# Fitting a minibinder to adenylate kinase

The starting design is a 67-residue, four-helix minibinder that meets a metazoan adenylate kinase mainly through its first two helices.

Target: MSKPVIFVIGGPGSGKGTQCERIVQKYGFTHLSTGDLLREEVTSGSERGKRLNEIMQSGKLVPLEEVLVLLKNAIEKSGSSKGFLIDGYPREVEQAIRFEKEVAPCTFLLYFDVSDAIMIERLLNRGKTSGRVDDNEETIKKRLATFHEHTTPILNHYGSKVKKIPAERSVDEIFEDVCKCIDEVVGN

Starting binder: SEEELARQIVQVLKQFYYFMSPEEFFDFLDELKELAKDSDDPVWKVLYKILSDEDLYDALMEEIRSQ

Predicted complex (target, then binder):
């Protein structure tokens, strides 16, 4: 039986991180964040610091293949995992197609559905506590527009494989629906 | 040249922003700045300058937000 591979999509402020943590704890899945993988690749240890130096000196773009290789390697190294949550990938349809061709088929896609108004509110509150420059409403609206522009084609591509989870609810209520989706594929 | 190296560094940072949430990206920049702080390497010295100089940092943010 192949292990479930679930793409996780949610806009900034959607609460997907909290849900991923709960899934890991309950089901023994592995949460693979592309941001974390890239950060670790380029910042840890003297050997990886050398890789960052090489990338910067060359001026070459980090190829899409490099992100895909990091994901593939992480999945292969997690032999005891009961499933995988892929967070931050895909960000475009071609990325999804490449992942399924080169790594593993997508079992389903979890989409945490929060209105723009609520996401803006949550992000403005986060910005006030973080002190980061991306905390004004205009900047947040641009991030949400970009998120929708890239996300809508992905959702259309997957169609019935998309599990839309209303996420303007309590963490527990959201998790109950998440569990229903995962229970359908676990142990089958 | 230092200017050419700075442009190369900015291009690499734009790629990392593409694959990270904004919170992850700013944490990454903080980590890079710490790693670069005492480096003798010319690449890391330029990176530190970009992340420490107010005008250069603002220019970086403009580049990031325009994509």
């Amino acid at each position: 039986m192949s292990k479930p591979v679930i793409f996780v999509i949610g806009g900034p402020g959607s609460g997907k991180g909290t849900q991923c943590e709960r899934i890991v704890q309950k089901y023994g899945f592995t949460h693979l964040s592309t941001g974390d993988l890239l950060r670790e690749e380029v910042t840890s240890g003297s050997e990886r610091g050398k890789r960052l130096n090489e990338i910067m000196q060359s001026g070459k773009l980090v190829p899409l293949e490099e992100v895909l290789v990091l994901l593939k390697n992480a999945i292969e190294k997690s032999g005891s995992s009961k499933g995988f949550l892929i967070d931050g990938y895909p960000r475009e349809v071609e990325q999804a197609i490449r992942f399924e061709k080169e790594v593993a088929p997508c079992t389903f896609l979890l989409y945490f559905d929060v209105s723009d108004a609520i996401m803006i509110e949550r992000l403005l509150n986060r910005g006030k506590t973080s002190g980061r420059v991306d905390d004004n409403e205009e900047t947040i609206k641009k991030r949400l527009a970009t998120f929708h522009e890239h996300t809508t084609p992905i959702l259309n591509h997957y169609g019935s494989k998309v599990k839309k989870i209303p996420a303007e609810r309590s963490v527990d209520e959201i998790f109950e629906d998440v569990c229903k989706c995962i229970d359908e594929v676990v142990g089958n | 040249s230092e200017e050419e190296l700075a442009r190369q560094i900015v291009q690499v940072l734009k790629q990392f922003y593409y694959f990270m949430s904004p919170e992850e990206f700013f944490d990454f920049l903080d980590e890079l700045k710490e790693l670069a702080k005492d480096s003798d390497d010319p690449v890391w010295k330029v990176l530190y300058k970009i992340l420490s100089d107010e005008d250069l940092y603002d220019a970086l943010m403009e580049e990031i937000r325009s994509q």

Binder helix 1 lays hydrophobic side chains against target L38, M56 and V67, while helix 2 forms salt bridges with target R39, R126 and R132. Every structure and outcome here is a prediction, with no experimental measurement behind it. Each variant is built from and compared with the baseline, the best design so far. Substitutions always refer to the binder.

## 1. F19Y and L47I

Problem: Binder F19 rests against target L38, L64 and V67, while binder L47 grazes target M56. What do F19Y and L47I do?

Solution: The pair is predicted to be neutral and is dropped. Y19 keeps those neighbors and adds target G35 and R91, so the site seems to tolerate a hydroxyl.

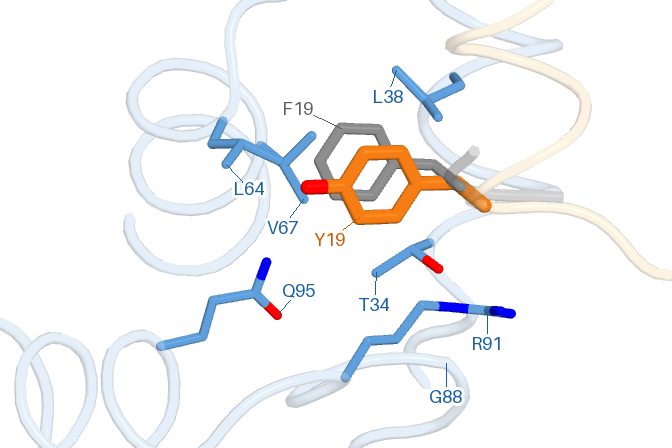
F19Y near target L38, V67 and R91, with the old side chain gray, the new one orange and target residues blue. These views use one predicted model apiece and draw its polar contacts as dashes; only those that persist from model to model count as bonds in the text.

## 2. P22Q, D30S and D41L

Problem: Binder P22 touches target R143, D30 pairs with target R132, and loop residue D41 hydrogen-bonds to target N53. What if all three change?

Solution: Predicted affinity decreases, and the baseline stays. No reliable pose emerges, so the loss of the aspartates' polar contacts is only a possible cause.

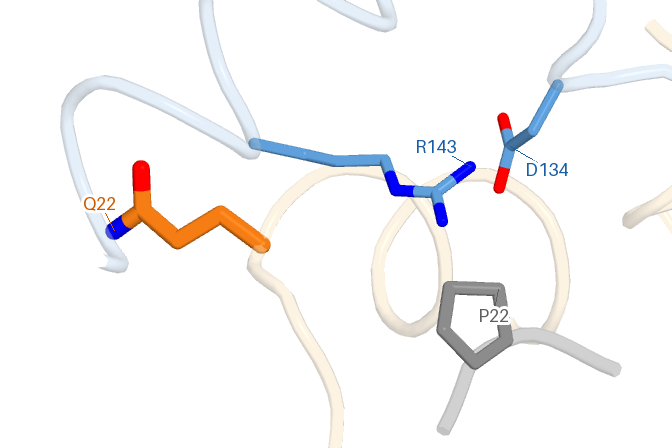
P22Q, laid onto the earlier design's pose, near target D134 and R143.

## 3. D30W and M61R

Problem: D30W removes the charge facing target R132, while M61R adds one where helix 4 brushes target V133. How does this balance out?

Solution: Computed binding is about level, and neither is kept. Binder W30 leans on target R132, and R61 pairs with target D134. One salt bridge may compensate for the other.

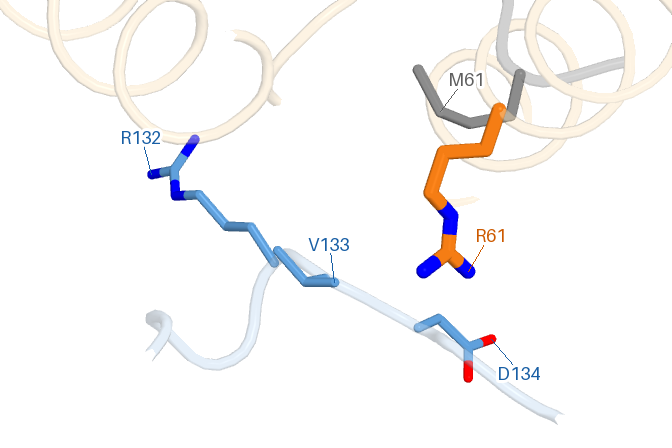
M61R beside target R132, V133 and D134.

## 4. I9T, Y18V and R65K

Problem: Binder I9 touches target M56, Y18 engages target R91 and E92, and R65 meets target V133. What follows from smaller side chains?

Solution: Predicted affinity hardly moves, leaving the baseline in place. The side-chain contacts largely vanish, but V18 retains the backbone hydrogen bond to target R91, which may explain the tolerance.

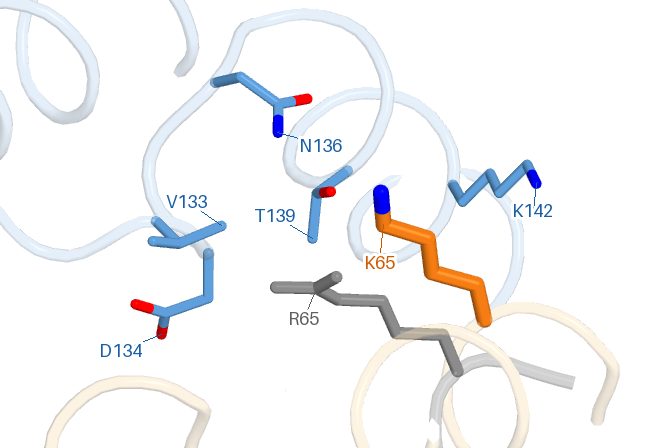
R65K with target V133, T139 and K142.

## 5. Q15A, Y18W and L47H

Problem: Binder Q15 hydrogen-bonds to the target backbone at K60 and V62, Y18 bonds to target R91 and E92, and L47 skims target M56. How does this trio of substitutions fare?

Solution: It is predicted to be deleterious and is discarded. Its placement is uncertain, though alanine's inability to make side-chain hydrogen bonds could contribute.

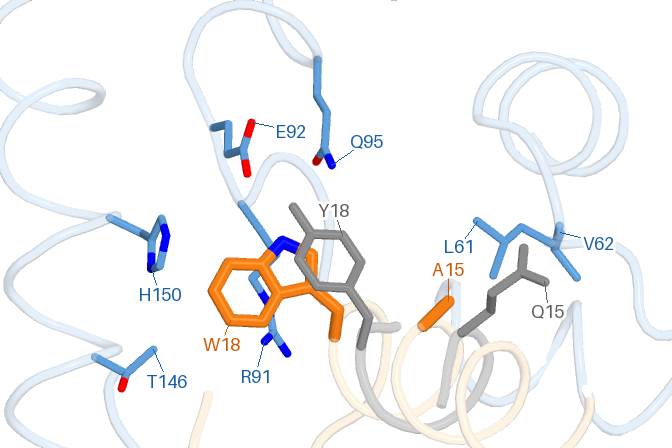
Y18W and Q15A near target V62, R91 and E92.

## 6. I9L, Q15F and D30Y

Problem: Binder I9, Q15 and D30 contact target M56, the K60–V62 loop and R132, respectively. What does a more hydrophobic set do?

Solution: The predicted effect is neutral, so the baseline holds. L9 reaches target L52 and M56, F15 lies against target P63, and Y30 finds no lasting partner. Added nonpolar contact may offset the lost polar bonds.

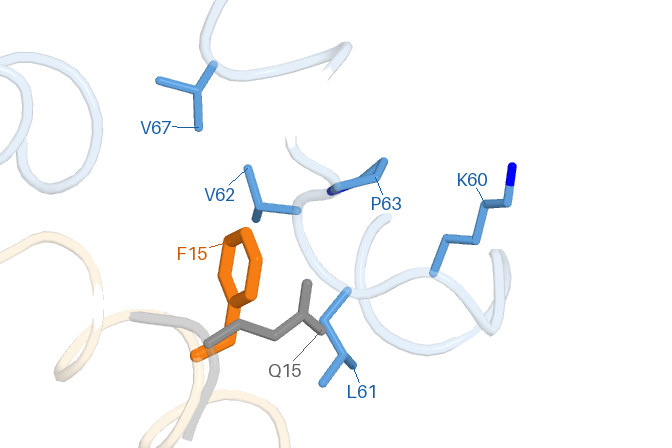
Q15F beside target K60, V62 and P63.

## 7. F19W and L35M

Problem: Binder F19 sits among target L38, L64 and V67, and binder L35 touches target T43. What happens with a larger ring and a flexible methionine?

Solution: Predicted affinity increases, and this variant becomes the baseline. W19 keeps the hydrophobic contacts and extends to target Y89, R91 and Q95, while M35 adds target R48. The indole probably fills the pocket more fully, although neither substitution is tested alone.

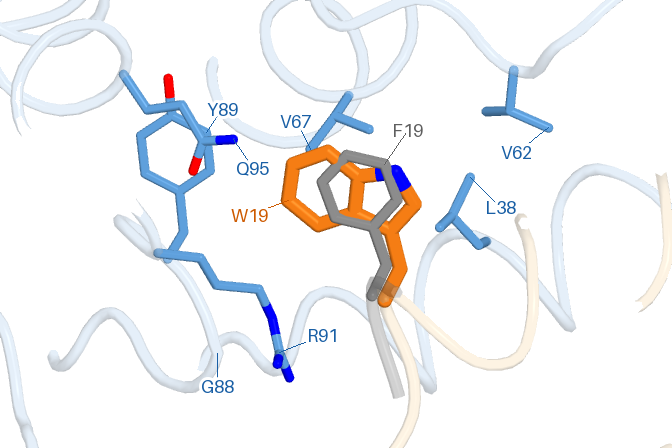
F19W among target L38, V67, Y89, R91 and Q95.

## 8. P22D, F26I and V43F

Problem: Binder P22 now touches target D134 and R143, F26 covers target R132 and V133, and V43 meets target N53, M56 and Q57. Does replacing them matter?

Solution: Computed binding changes little, and none is retained. D22 lies near the like-charged target D135, I26 has no stable contact, and F43 loses target N53. Gains along binder helix 1 may compensate.

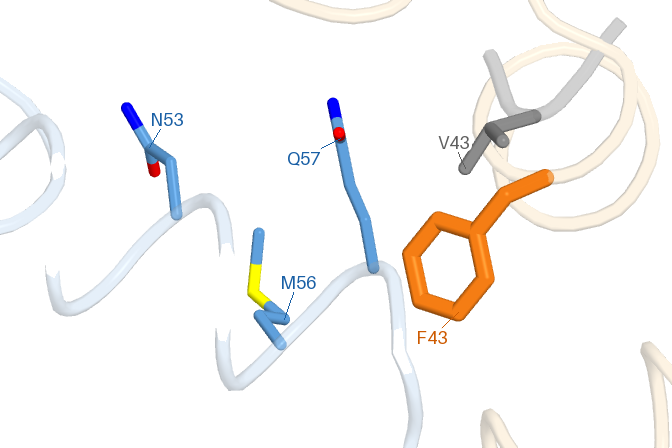
V43F facing target N53, M56 and Q57.

## 9. W19Y, F26D and D27E

Problem: Binder W19 spans the target pocket from L38 to Q95, F26 covers target R132 and V133, and D27 engages target R39 and R132. What do a smaller ring and added acidity bring?

Solution: Computed binding goes down, so the baseline stands. Y19 loses target L64, Y89, R91 and Q95, D26 makes no persistent contact, and E27 pairs with target R39. Reduced packing is a plausible cause.

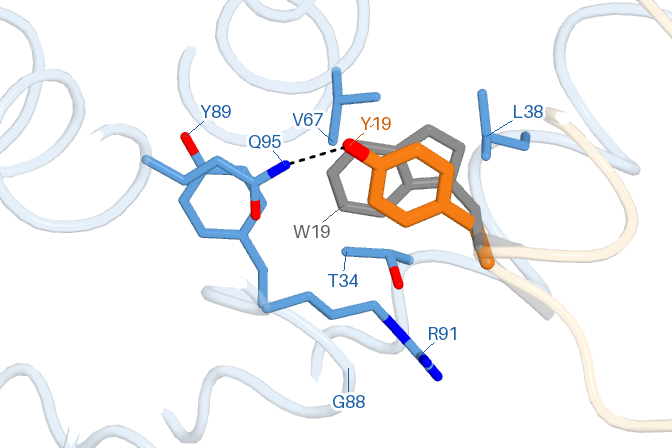
W19Y with target L38, V67, Y89 and Q95.

## 10. W19Y and F26E

Problem: Tyrosine again replaces binder W19 in the pocket, but glutamate now replaces the ring beside target R132, and binder D27 stays. What is the result?

Solution: Predicted affinity decreases sharply, and the variant is set aside. There is no dependable pose to explain the size of the drop. Both W19Y variants also make position 26 acidic, so those effects cannot be separated.

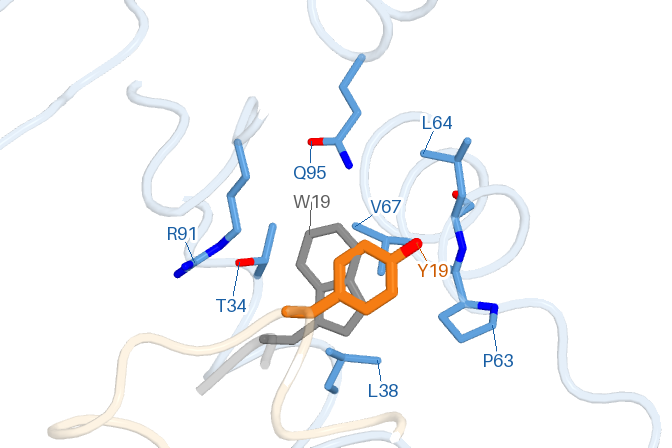
W19Y near target T34, L38, L64 and R91.

## 11. Q15S, E24Q and F26I

Problem: In this baseline, binder Q15 touches target L61, E24 hydrogen-bonds to target S33 close to target D36, and F26 covers target R132 and V133. Where do these substitutions lead?

Solution: Together they are predicted to be beneficial, and all carry forward. S15 hydrogen-bonds to the backbone of target V62, Q24 bonds to target S33 and D36, and I26 keeps target R132. Trading charge repulsion for a hydrogen bond likely helps, though E24Q is not isolated.

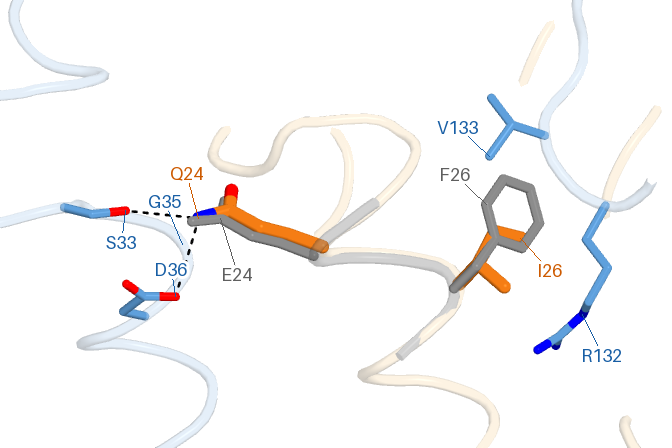
E24Q and F26I with target S33, D36, R132 and V133.

## 12. F16Y, P22D and W44Y

Problem: Binder F16 nestles against target L38, V42, L52 and V62, P22 touches target R143, and W44 in helix 3 meets target G49 and L52. How do more polar replacements fare?

Solution: They are predicted to stabilize the complex and join the baseline. Y44 hydrogen-bonds to the target backbone at G49 and N53, Y16 keeps its neighbors except target L52, and D22 still touches target R143. Binder R65 also gains a salt bridge to target D135. The new polar bonds may account for the group's gain.

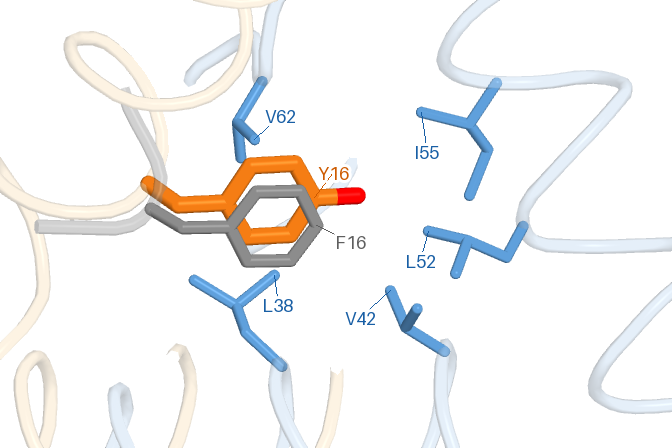
F16Y among target L38, V42, L52 and V62.

## 13. S15Q, E31P and L47A

Problem: Binder S15 bonds to target V62, E31 forms a salt bridge with target R39 and a hydrogen bond with target T43, and L47 grazes target L52. What do these substitutions do?

Solution: Computed binding goes down steeply, and the baseline remains. Q15 loses the hydrogen bond, P31 merely touches target T43, and A47 has no steady partner. Proline lacks a backbone NH, so it may also disturb binder helix 2.

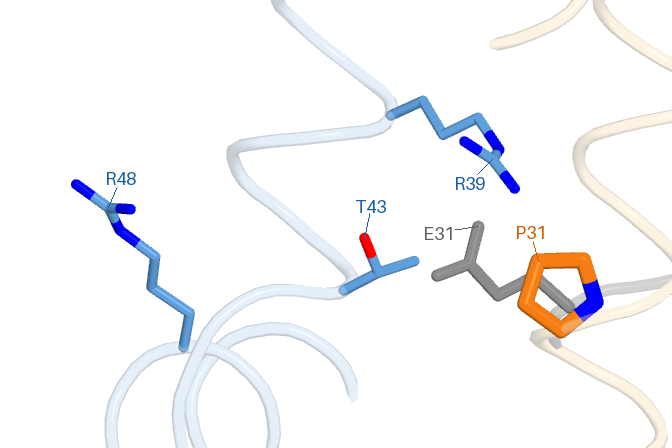
E31P beside target R39, T43 and R48.

## 14. W19L and M35F

Problem: Binder W19 occupies the pocket reaching target Y89, R91 and Q95, while binder M35 touches target T43, R48 and L52. What if one shrinks and the other grows?

Solution: The pair is predicted to be strongly deleterious and is dropped. F35 adds target G49, but L19 no longer reaches target V67, Y89, R91 or Q95, and binder Y18 loses target R91. An underfilled pocket seems the likeliest explanation.

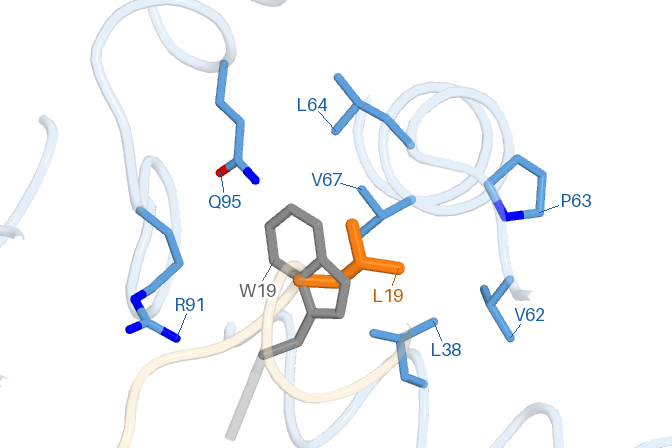
W19L among target L38, L64, V67 and R91.

## 15. V12Y and Y16F

Problem: Binder V12 lies against target M56 and G59, and binder Y16 against target L38, V42 and V62. What comes of adding a ring and removing a hydroxyl?

Solution: The variant scores far below the baseline in predicted binding and is not kept. F16 has the same neighbors, but Y12 exchanges target G59 for I55, and binder Q8 and I9 lose contacts around target M56. The bulkier residue may displace this part of helix 1.

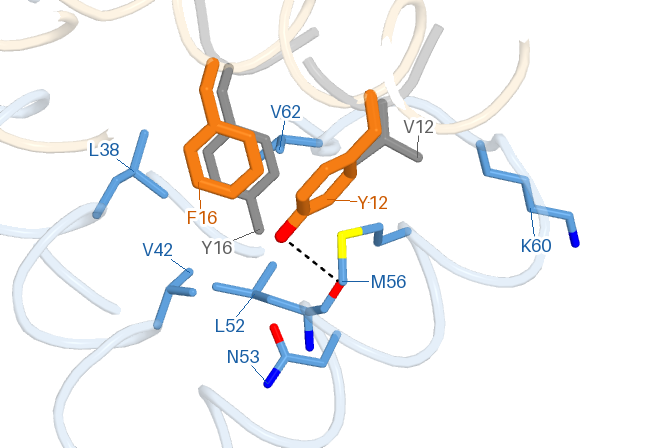
V12Y and Y16F near target L38, V42, M56 and V62.

## 16. V12F, Q24R and F28Q

Problem: Binder V12 meets target M56 and G59, Q24 bonds to target S33 and D36, and F28 rests on target R39, V42 and T43. How does the complex respond to replacing them?

Solution: The substitutions are predicted to destabilize it greatly, and none is adopted. Without a trustworthy pose, crowding at position 12, lost hydrogen bonds at 24 and lost packing at 28 all remain conjectures.

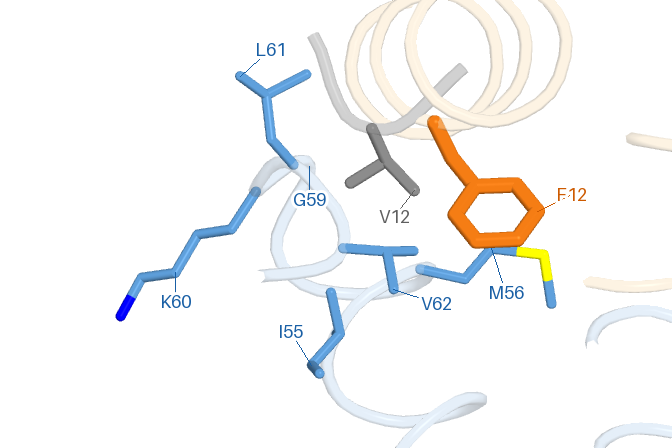
V12F near target I55, M56 and G59.

## What the target wants

The best design is variant 12: SEEELARQIVQVLKSYYYWMSDEQFIDFLDELKEMAKDSDDPVYKVLYKILSDEDLYDALMEEIRSQ

It carries Q15S, F16Y, F19W, P22D, E24Q, F26I, L35M and W44Y. Its predicted binding is far better than the starting design's, and its interface is modelled with confidence.

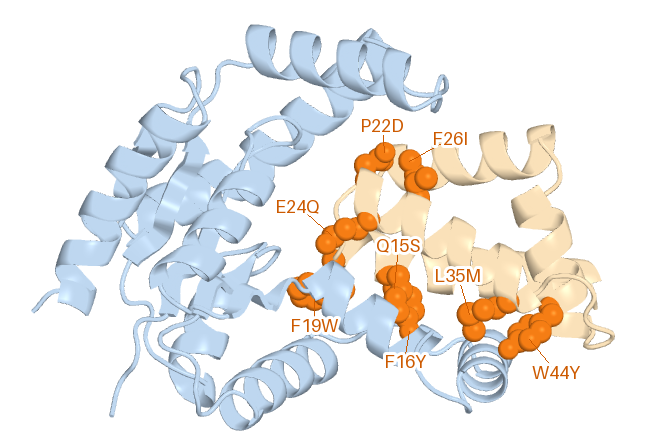
The final complex, with the target pale blue, the binder pale orange and side chains that differ from the start as orange spheres.

The predictions favor tryptophan at binder position 19, reaching from target L38 and V67 to Y89 and Q95. Around it, the best design has aromatic rings at 16 and 28, a compact valine at 12 and methionine at 35.

They also favor matched polar groups on the binder: serine at 15 and tyrosine at 44 for the target backbone, neutral glutamine at 24 beside target D36, and glutamate at 31 for target R39. Binder E23 pairs with target R126 and R143 but is never varied, while the salt bridge from binder D30 appears replaceable.

Because the substitutions come in groups, the cautions are inferences too. The predictions argue against shrinking binder W19, placing a ring at 12, making 26 acidic or putting proline at 31.